# A nanobody against a bacterial DUF721 domain-containing protein

Target, a bacterial DUF721 domain-containing protein: MPKPTPMKPTPVHKAVEALLRDKKYQKGLRLALIEERWAEIVGEQIAKYAHVQGLEKGRLLIQCDHDVWRATLHHTKPELLGRIEQVVGKGIVKEIFLN

Starting nanobody: QVQLVETGGGLVQPGGSLRLSCTASGFTFSLSAMTWYRQAPGKQRELVAVIDSDGSDTNYTDSVRGRFTISRDNTKNMVYLQMNSLKPEDTAVYYCNVIFSNSWGQGTQVTVSS

Co-folded model of the target and the binder:
Amino acid sequence: MPKPTPMKPTPVHKAVEALLRDKKYQKGLRLALIEERWAEIVGEQIAKYAHVQGLEKGRLLIQCDHDVWRATLHHTKPELLGRIEQVVGKGIVKEIFLN
Amino acid sequence: QVQLVETGGGLVQPGGSLRLSCTASGFTFSLSAMTWYRQAPGKQRELVAVIDSDGSDTNYTDSVRGRFTISRDNTKNMVYLQMNSLKPEDTAVYYCNVIFSNSWGQGTQVTVSS
Repeated sequence: MPKPTPMKPTPVHKAVEALLRDKKYQKGLRLALIEERWAEIVGEQIAKYAHVQGLEKGRLLIQCDHDVWRATLHHTKPELLGRIEQVVGKGIVKEIFLN
Repeated sequence: QVQLVETGGGLVQPGGSLRLSCTASGFTFSLSAMTWYRQAPGKQRELVAVIDSDGSDTNYTDSVRGRFTISRDNTKNMVYLQMNSLKPEDTAVYYCNVIFSNSWGQGTQVTVSS
């Protein structure tokens, strides 16, 4: 329950609570959090040229607009992974794929 | 905390050269890619060059390719930008940074004017 004040359950409230416990929905929330905080994770300059495209089976796909950013992110994958883990926790992203 | 100190800017004539230096601290320098950016008055900060952690891979924005060279010395925690064949459009404040940082130094002013 995210609220401090108790509320009488309604059909919509119960549906939201069921979605929040769904493991598939939880993975969608983690991807959305990565997307929302992307500039915090990679810095505002890199966020202009590298874009999160998806998260599948622990594989985060990032599209890079320029070869220089693709190469740079490739060589910095361990540091990038650590910063992502600070946002969404360990075990959510296992690999970074650069396209 | 990431700390960056840029030096080496100045006033030069078109066609001249400058060497910028950057002292970096507050992170594991030898494991981090480093960048140079520049910002001209009224413009957004733009990428100039990038160098990977061991210096083996570099790349440049098109407008400086062939004229500027990024390098690093991991024993001194320093990054350099050698700027040759300078043009008036290279006039800007130049900043170094580590790849994922939103922390910035004061930068160093480069002015190319006759």

The site is mostly helical and spans two stretches of the target, Ala39 to Tyr49 and Val68 to Arg83. The nanobody meets it with both framework residues and complementarity-determining regions (CDRs). Numbering is sequential along each chain and follows no antibody scheme. All structures and binding outcomes here are computed predictions, not assay measurements. Each round makes one substitution in the running best, initially the starting nanobody, and is compared with it.

## CDR3 between the target's helices

Round 1 makes one change to the binder, Ile99→Tyr, and the predicted outcome is a large decline in binding. Ile99 rests against the target's Ile46, Thr72 and Thr76, while the tyrosine variant cannot be placed reliably. A long phenolic side chain may not fit where the compact isoleucine does.

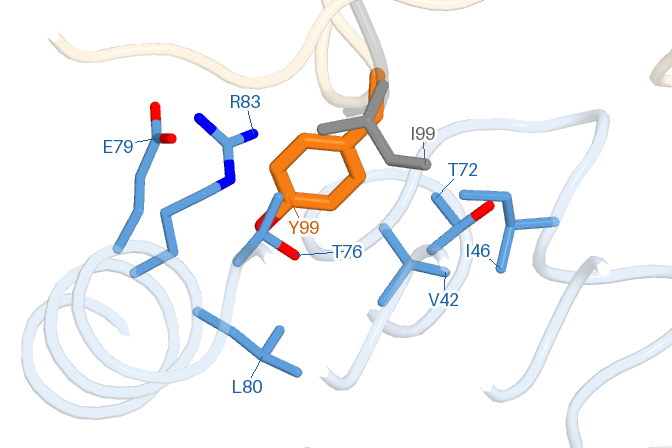
Ile99→Tyr near the target's Ile46, Thr72 and Thr76, with the old side chain gray, the new one orange and target residues blue. Each close-up shows one of several predicted models, with close polar atoms joined by dashes; the text counts only contacts that most of the models share.

With Phe100→Leu in round 2, the binder is expected to bind far less tightly. Phe100 sits among the target's Val42, Ile46, Leu73 and Leu80, and also touches Thr76, Glu79 and Arg83. The variant has no dependable binding geometry. Leucine is hydrophobic too, but may fill this largely nonpolar pocket poorly.

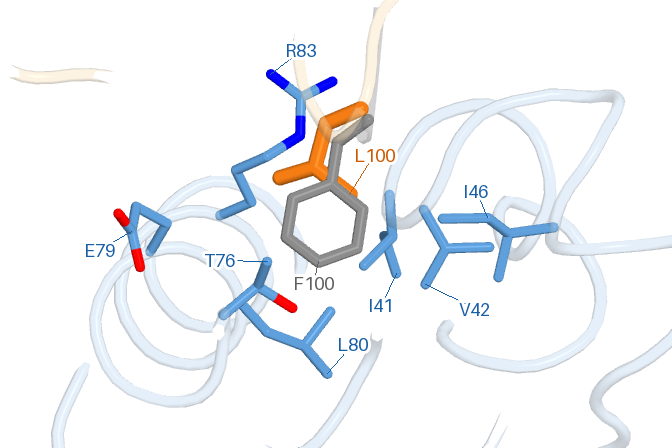
Phe100→Leu with the target's Val42, Ile46 and Leu80.

Upon Phe100→Trp in round 3, the complex is predicted to form less readily. The loss is milder than with leucine, though the pose is again uncertain. A broad aromatic surface may partly stand in for the phenyl ring while being too bulky to match it.

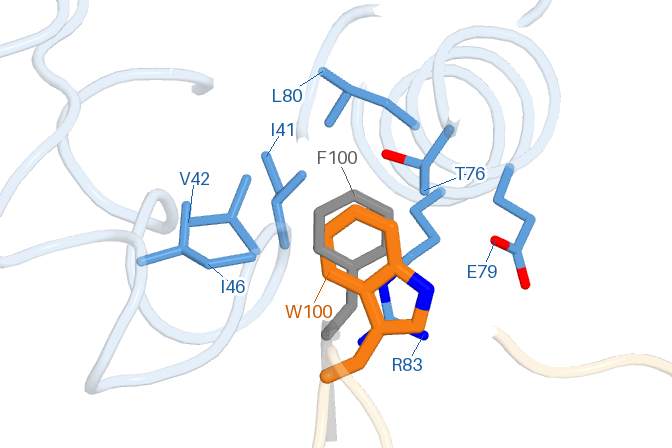
Phe100→Trp beside the target's Val42, Ile46 and Arg83.

For the Phe100→Gly variant of round 4, predicted binding deteriorates sharply, and no clear arrangement emerges. Removing the side chain presumably empties the pocket and loosens the loop.

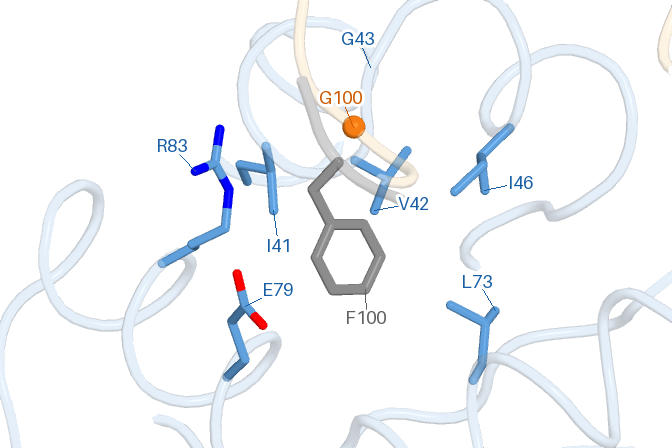
Phe100→Gly, laid onto the earlier design's pose, with the target's Val42, Ile46 and Leu73.

In round 5, the model suggests that Asn102→Thr leaves affinity lower than before. The binder's Asn102 hydrogen-bonds to the backbone of the target's Ala39 and Glu44 and lies against Gly43. The variant's placement is unresolved, but a short, branched threonine is unlikely to reproduce the amide's bonds.

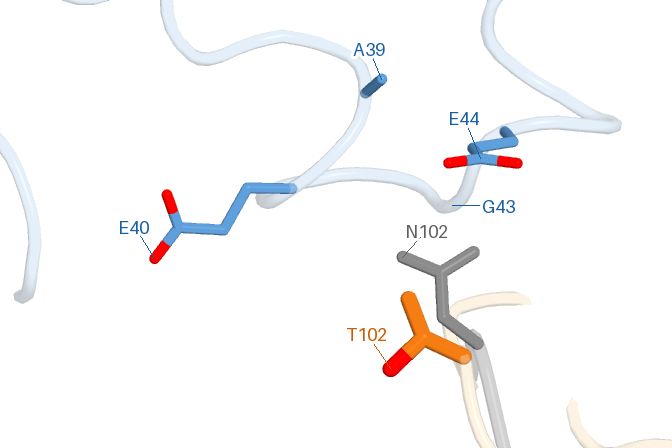
Asn102→Thr, laid onto the earlier design's pose, with the target's Ala39, Gly43 and Glu44.

As a result of Phe100→His in round 6, much of the predicted affinity is lost, along with any trustworthy pose. Histidine keeps a flat ring, but a smaller, polar one that probably suits the pocket's hydrocarbon lining badly.

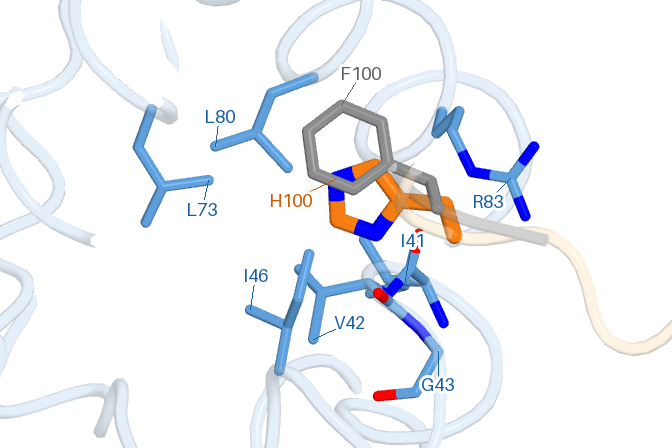
Phe100→His, laid onto the earlier design's pose, among the target's Val42, Leu73 and Leu80.

Round 7 changes the binder by Phe100→Ser, and the computed outcome is a steep decline. Serine's contacts cannot be read with confidence. It likely gives up the ring's buried surface and offers a hydroxyl to mostly nonpolar neighbours.

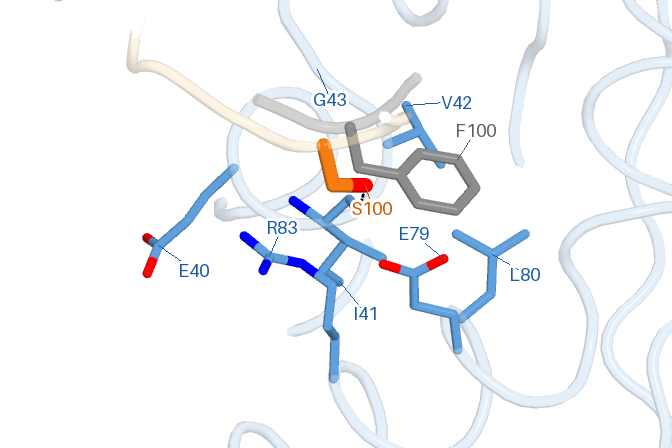
Phe100→Ser near the target's Val42, Glu79 and Leu80.

With Ile99→Phe in round 8, the binder is expected to bind much less tightly, and its position on the target becomes unclear. Phenylalanine fares like tyrosine, which suggests that ring bulk, more than the hydroxyl, is the difficulty beside the target's Ile46, Thr72 and Thr76.

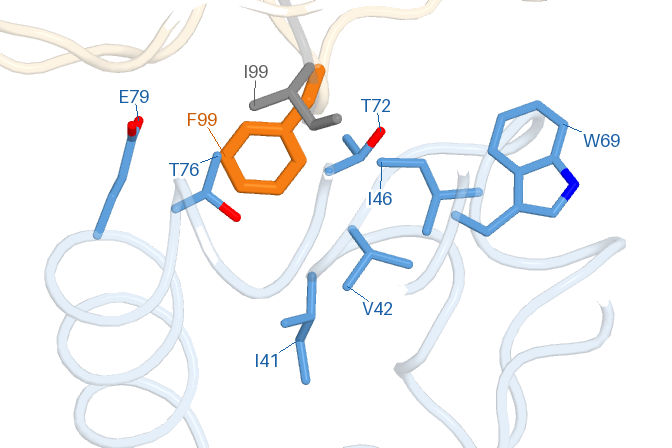
Ile99→Phe with the target's Ile46, Thr72 and Thr76.

Upon Phe100→Ala in round 9, the modelled complex forms far less readily and has no reliable geometry. A methyl group is nonpolar, but presumably too short to reach the pocket walls that the phenyl ring touches.

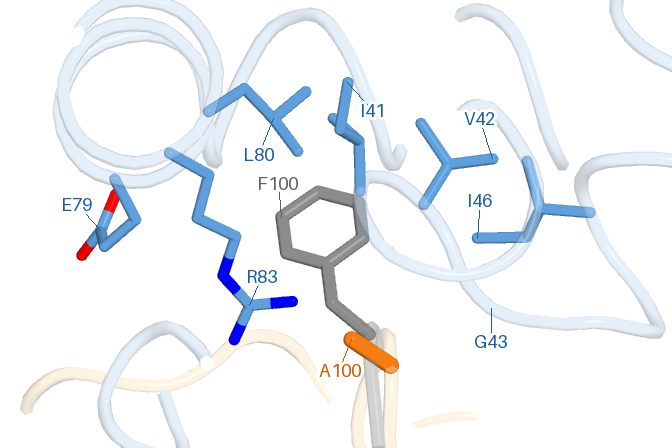
Phe100→Ala near the target's Val42, Ile46 and Leu80.

For the Asn102→Phe variant of round 10, predicted binding deteriorates greatly, and the pose is uncertain. A phenyl ring cannot make asparagine's hydrogen bonds to the target backbone, and it may also crowd the target's Gly43.

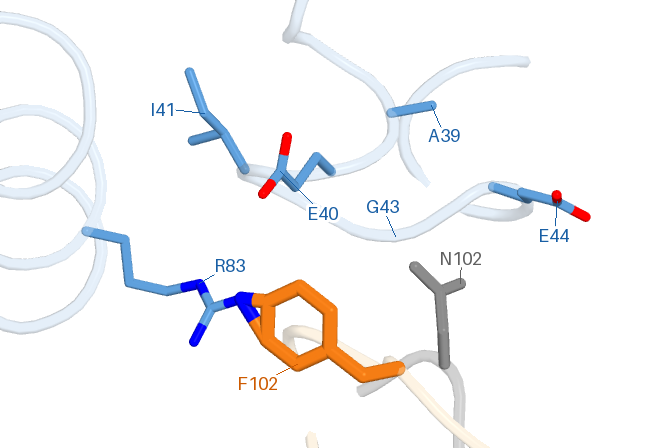
Asn102→Phe beside the target's Ala39, Gly43 and Glu44.

## The CDR1 side of the interface

In round 11, the model suggests that Thr35→Phe lowers affinity. The binder's Thr35 has no consistent contact with the target and the variant cannot be placed firmly, so contacts do not explain the loss. The starting nanobody is still the running best.

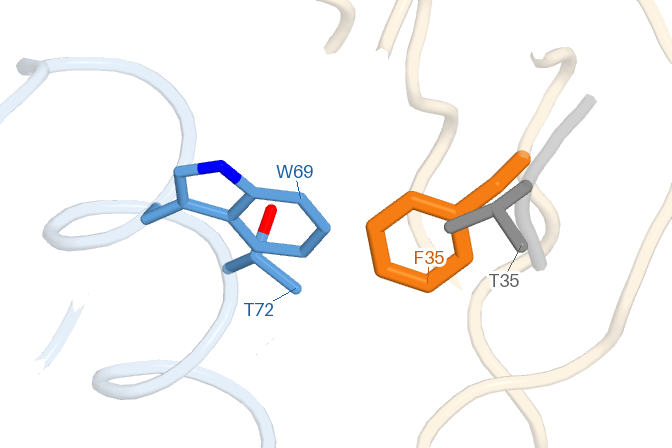
Thr35→Phe near the target's Trp69 and Thr72.

As a result of Ala33→Thr in round 12, a large gain in affinity is predicted. The binder's Ala33 only grazes the target's Thr76. Threonine settles against that residue and hydrogen-bonds to the target's Glu79 through both side chain and backbone. Its small size and its hydroxyl, a good partner for a carboxylate, plausibly account for the gain. Thr33 is carried forward in the new running best.

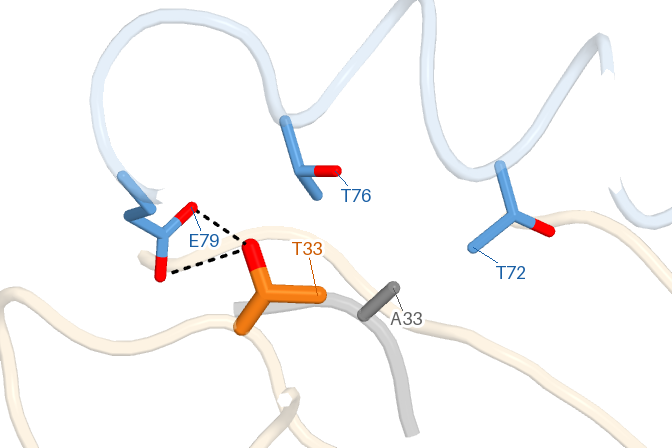
Ala33→Thr with the target's Thr72, Thr76 and Glu79.

## CDR3 at the target's Gly43 turn

Round 13 applies Asn102→Ser to this Thr33 design, and the predicted outcome is a decline. Asparagine's hydrogen bonds to the backbone of the target's Ala39 and Glu44 disappear, and serine only brushes Gly43 and Glu44. It appears too short to span the turn.

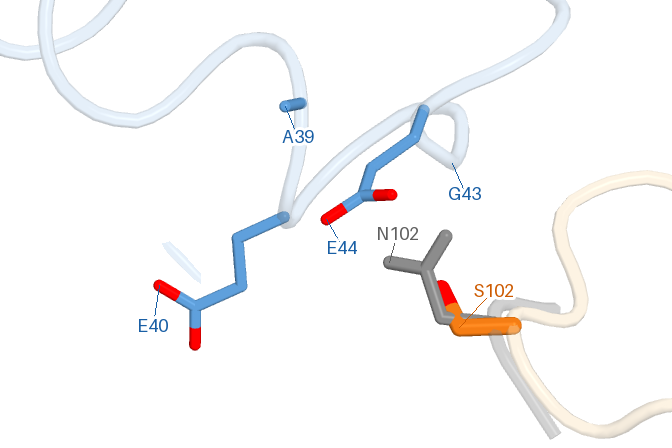
Asn102→Ser with the target's Ala39, Gly43 and Glu44.

With Asn102→Gln in round 14, the binder is expected to bind less tightly. Glutamine still lies against the target's Gly43 but makes neither backbone hydrogen bond. Its extra methylene probably puts the amide out of register, so reach seems to matter as well as chemistry. Asn102 stays.

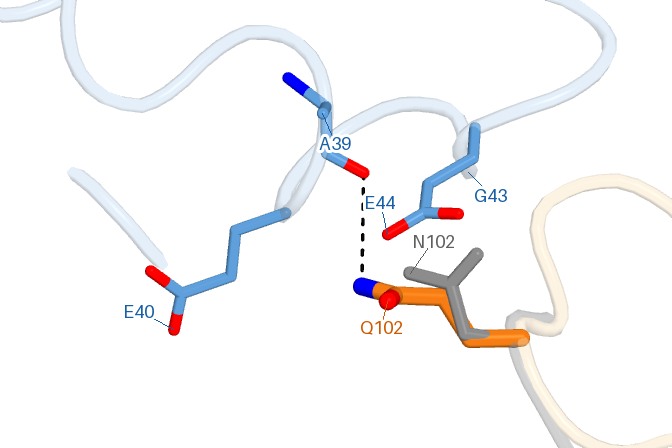
Asn102→Gln beside the target's Ala39, Gly43 and Glu44.

## CDR2 along the target's Val68 to Thr76 helix

Upon Asp52→Phe in round 15, the complex is predicted to form more readily. The binder's Asp52 makes no lasting contact, whereas phenylalanine lies across the target's Thr72, His75 and Thr76. Covering this helix face seems to outweigh the loss of contact between the binder's Phe100 and the target's Thr76. Phe52 joins Thr33 in the running best.

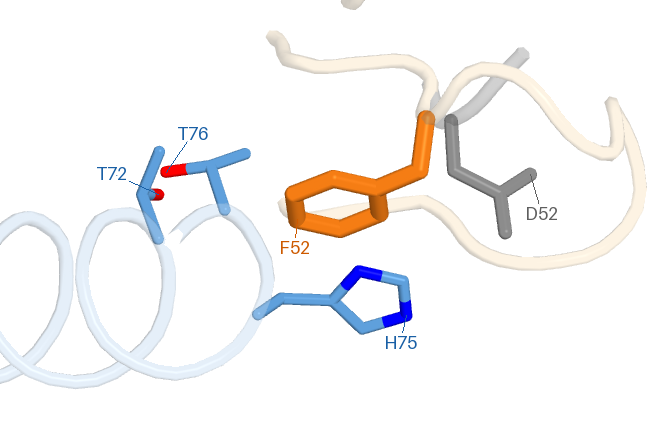
Asp52→Phe with the target's Thr72, His75 and Thr76.

For the Phe52→Leu variant of round 16, predicted binding deteriorates. Leucine keeps contact with the target's His75 but not Thr72 or Thr76, and the binder's Asp57 also stops resting against His75. A broad ring likely covers this surface better than a branched aliphatic chain.

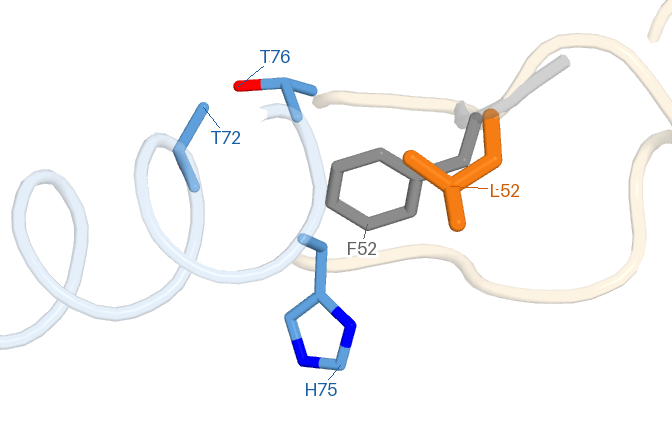
Phe52→Leu with the target's Thr72, His75 and Thr76.

In round 17, the model suggests that Asn59→Val leaves affinity about where it was. The binder's Asn59 now only skims the target's Val68, Ala71 and Thr72. Valine makes firmer contact with Val68, but this small nonpolar patch apparently adds little, and Asn59 is kept.

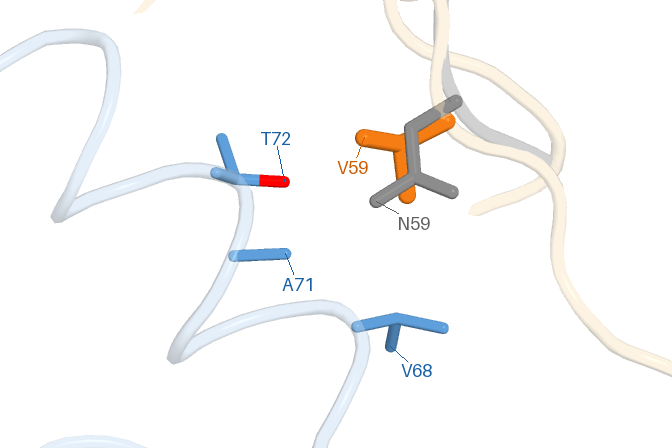
Asn59→Val near the target's Val68, Ala71 and Thr72.

## CDR1 and CDR2 around the same helix

As a result of Leu31→Phe in round 18, predicted affinity is neither appreciably gained nor lost. Both side chains make only glancing contact with the target's Glu79, so the ring seems to have little to cover. The binder's Asn59 gains contact with the target's Val68 without evident benefit. Leu31 stays.

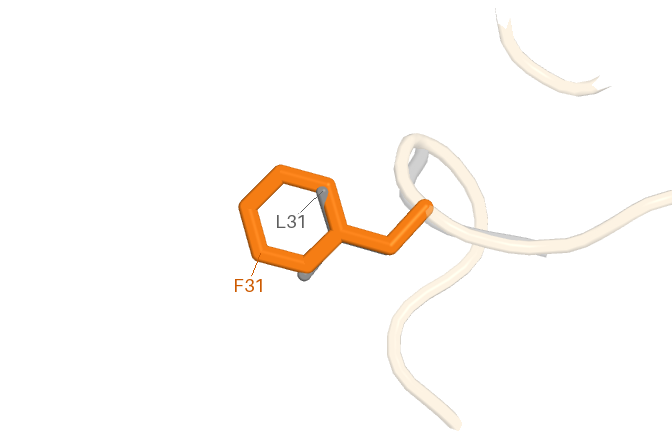
Leu31→Phe, with no target residue close enough to be drawn.

Round 19 changes the binder by Phe52→Tyr, and the computed outcome is essentially no change. Tyrosine covers the target's Thr72, His75 and Thr76 as phenylalanine does. The binder's Asp57 again ceases to rest against His75, this time at no clear cost, which suggests that leucine's weakness lies in its own poorer coverage. Phe52 is retained.

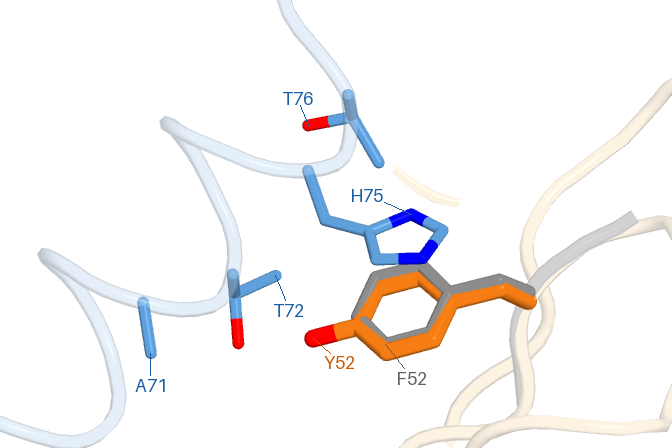
Phe52→Tyr with the target's Ala71, Thr72, His75 and Thr76.

## What the target wants from a binder

The best design overall carries Ala33→Thr and Asp52→Phe. It is predicted to bind far better than the starting nanobody, with a confidently modelled interface.

Final nanobody: QVQLVETGGGLVQPGGSLRLSCTASGFTFSLSTMTWYRQAPGKQRELVAVIFSDGSDTNYTDSVRGRFTISRDNTKNMVYLQMNSLKPEDTAVYYCNVIFSNSWGQGTQVTVSS

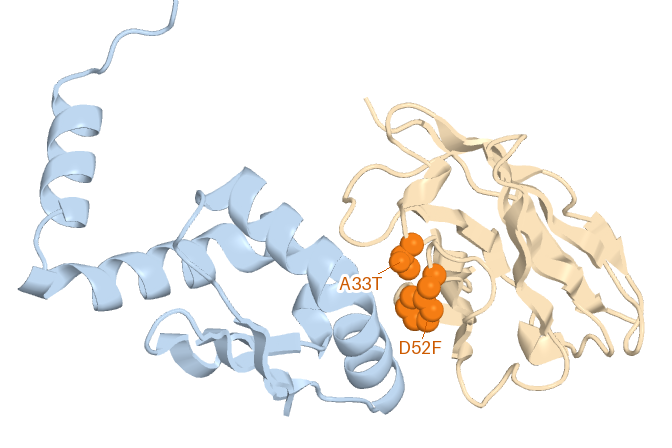
The whole final complex, with the target pale blue, the binder pale orange and the substituted side chains, Thr33 and Phe52, as orange spheres.

The predictions favor a closely fitted CDR3. Binder position 100 calls for phenylalanine in the pocket lined by the target's Val42, Ile46, Leu73 and Leu80. Every smaller or more polar replacement tried costs heavily, and tryptophan also falls short. Position 99 favors compact isoleucine over a phenylalanine or tyrosine ring. Position 102 favors asparagine, whose amide reaches the backbone of the target's Ala39 and Glu44, over serine, threonine, glutamine or phenylalanine.

The predicted gains come from positions that initially have little or no contact with the helix bearing the target's Thr76. Binder position 33 favors threonine, hydrogen-bonded to the target's Glu79. Position 52 favors an aromatic ring, phenylalanine or tyrosine, across the target's Thr72, His75 and Thr76. Added hydrophobicity is not enough by itself: phenylalanine at 31 and valine at 59 bring no clear predicted benefit, and phenylalanine at 35 is best avoided.

Around these positions, the binder's Tyr37, Arg45, Leu47 and Trp104 cover the target's Gln45, Val68 and Trp69. The binder's Val50 meets the target's Thr72, and its Asp57 hydrogen-bonds to His75. These residues are never varied, so their side-chain preferences remain unknown.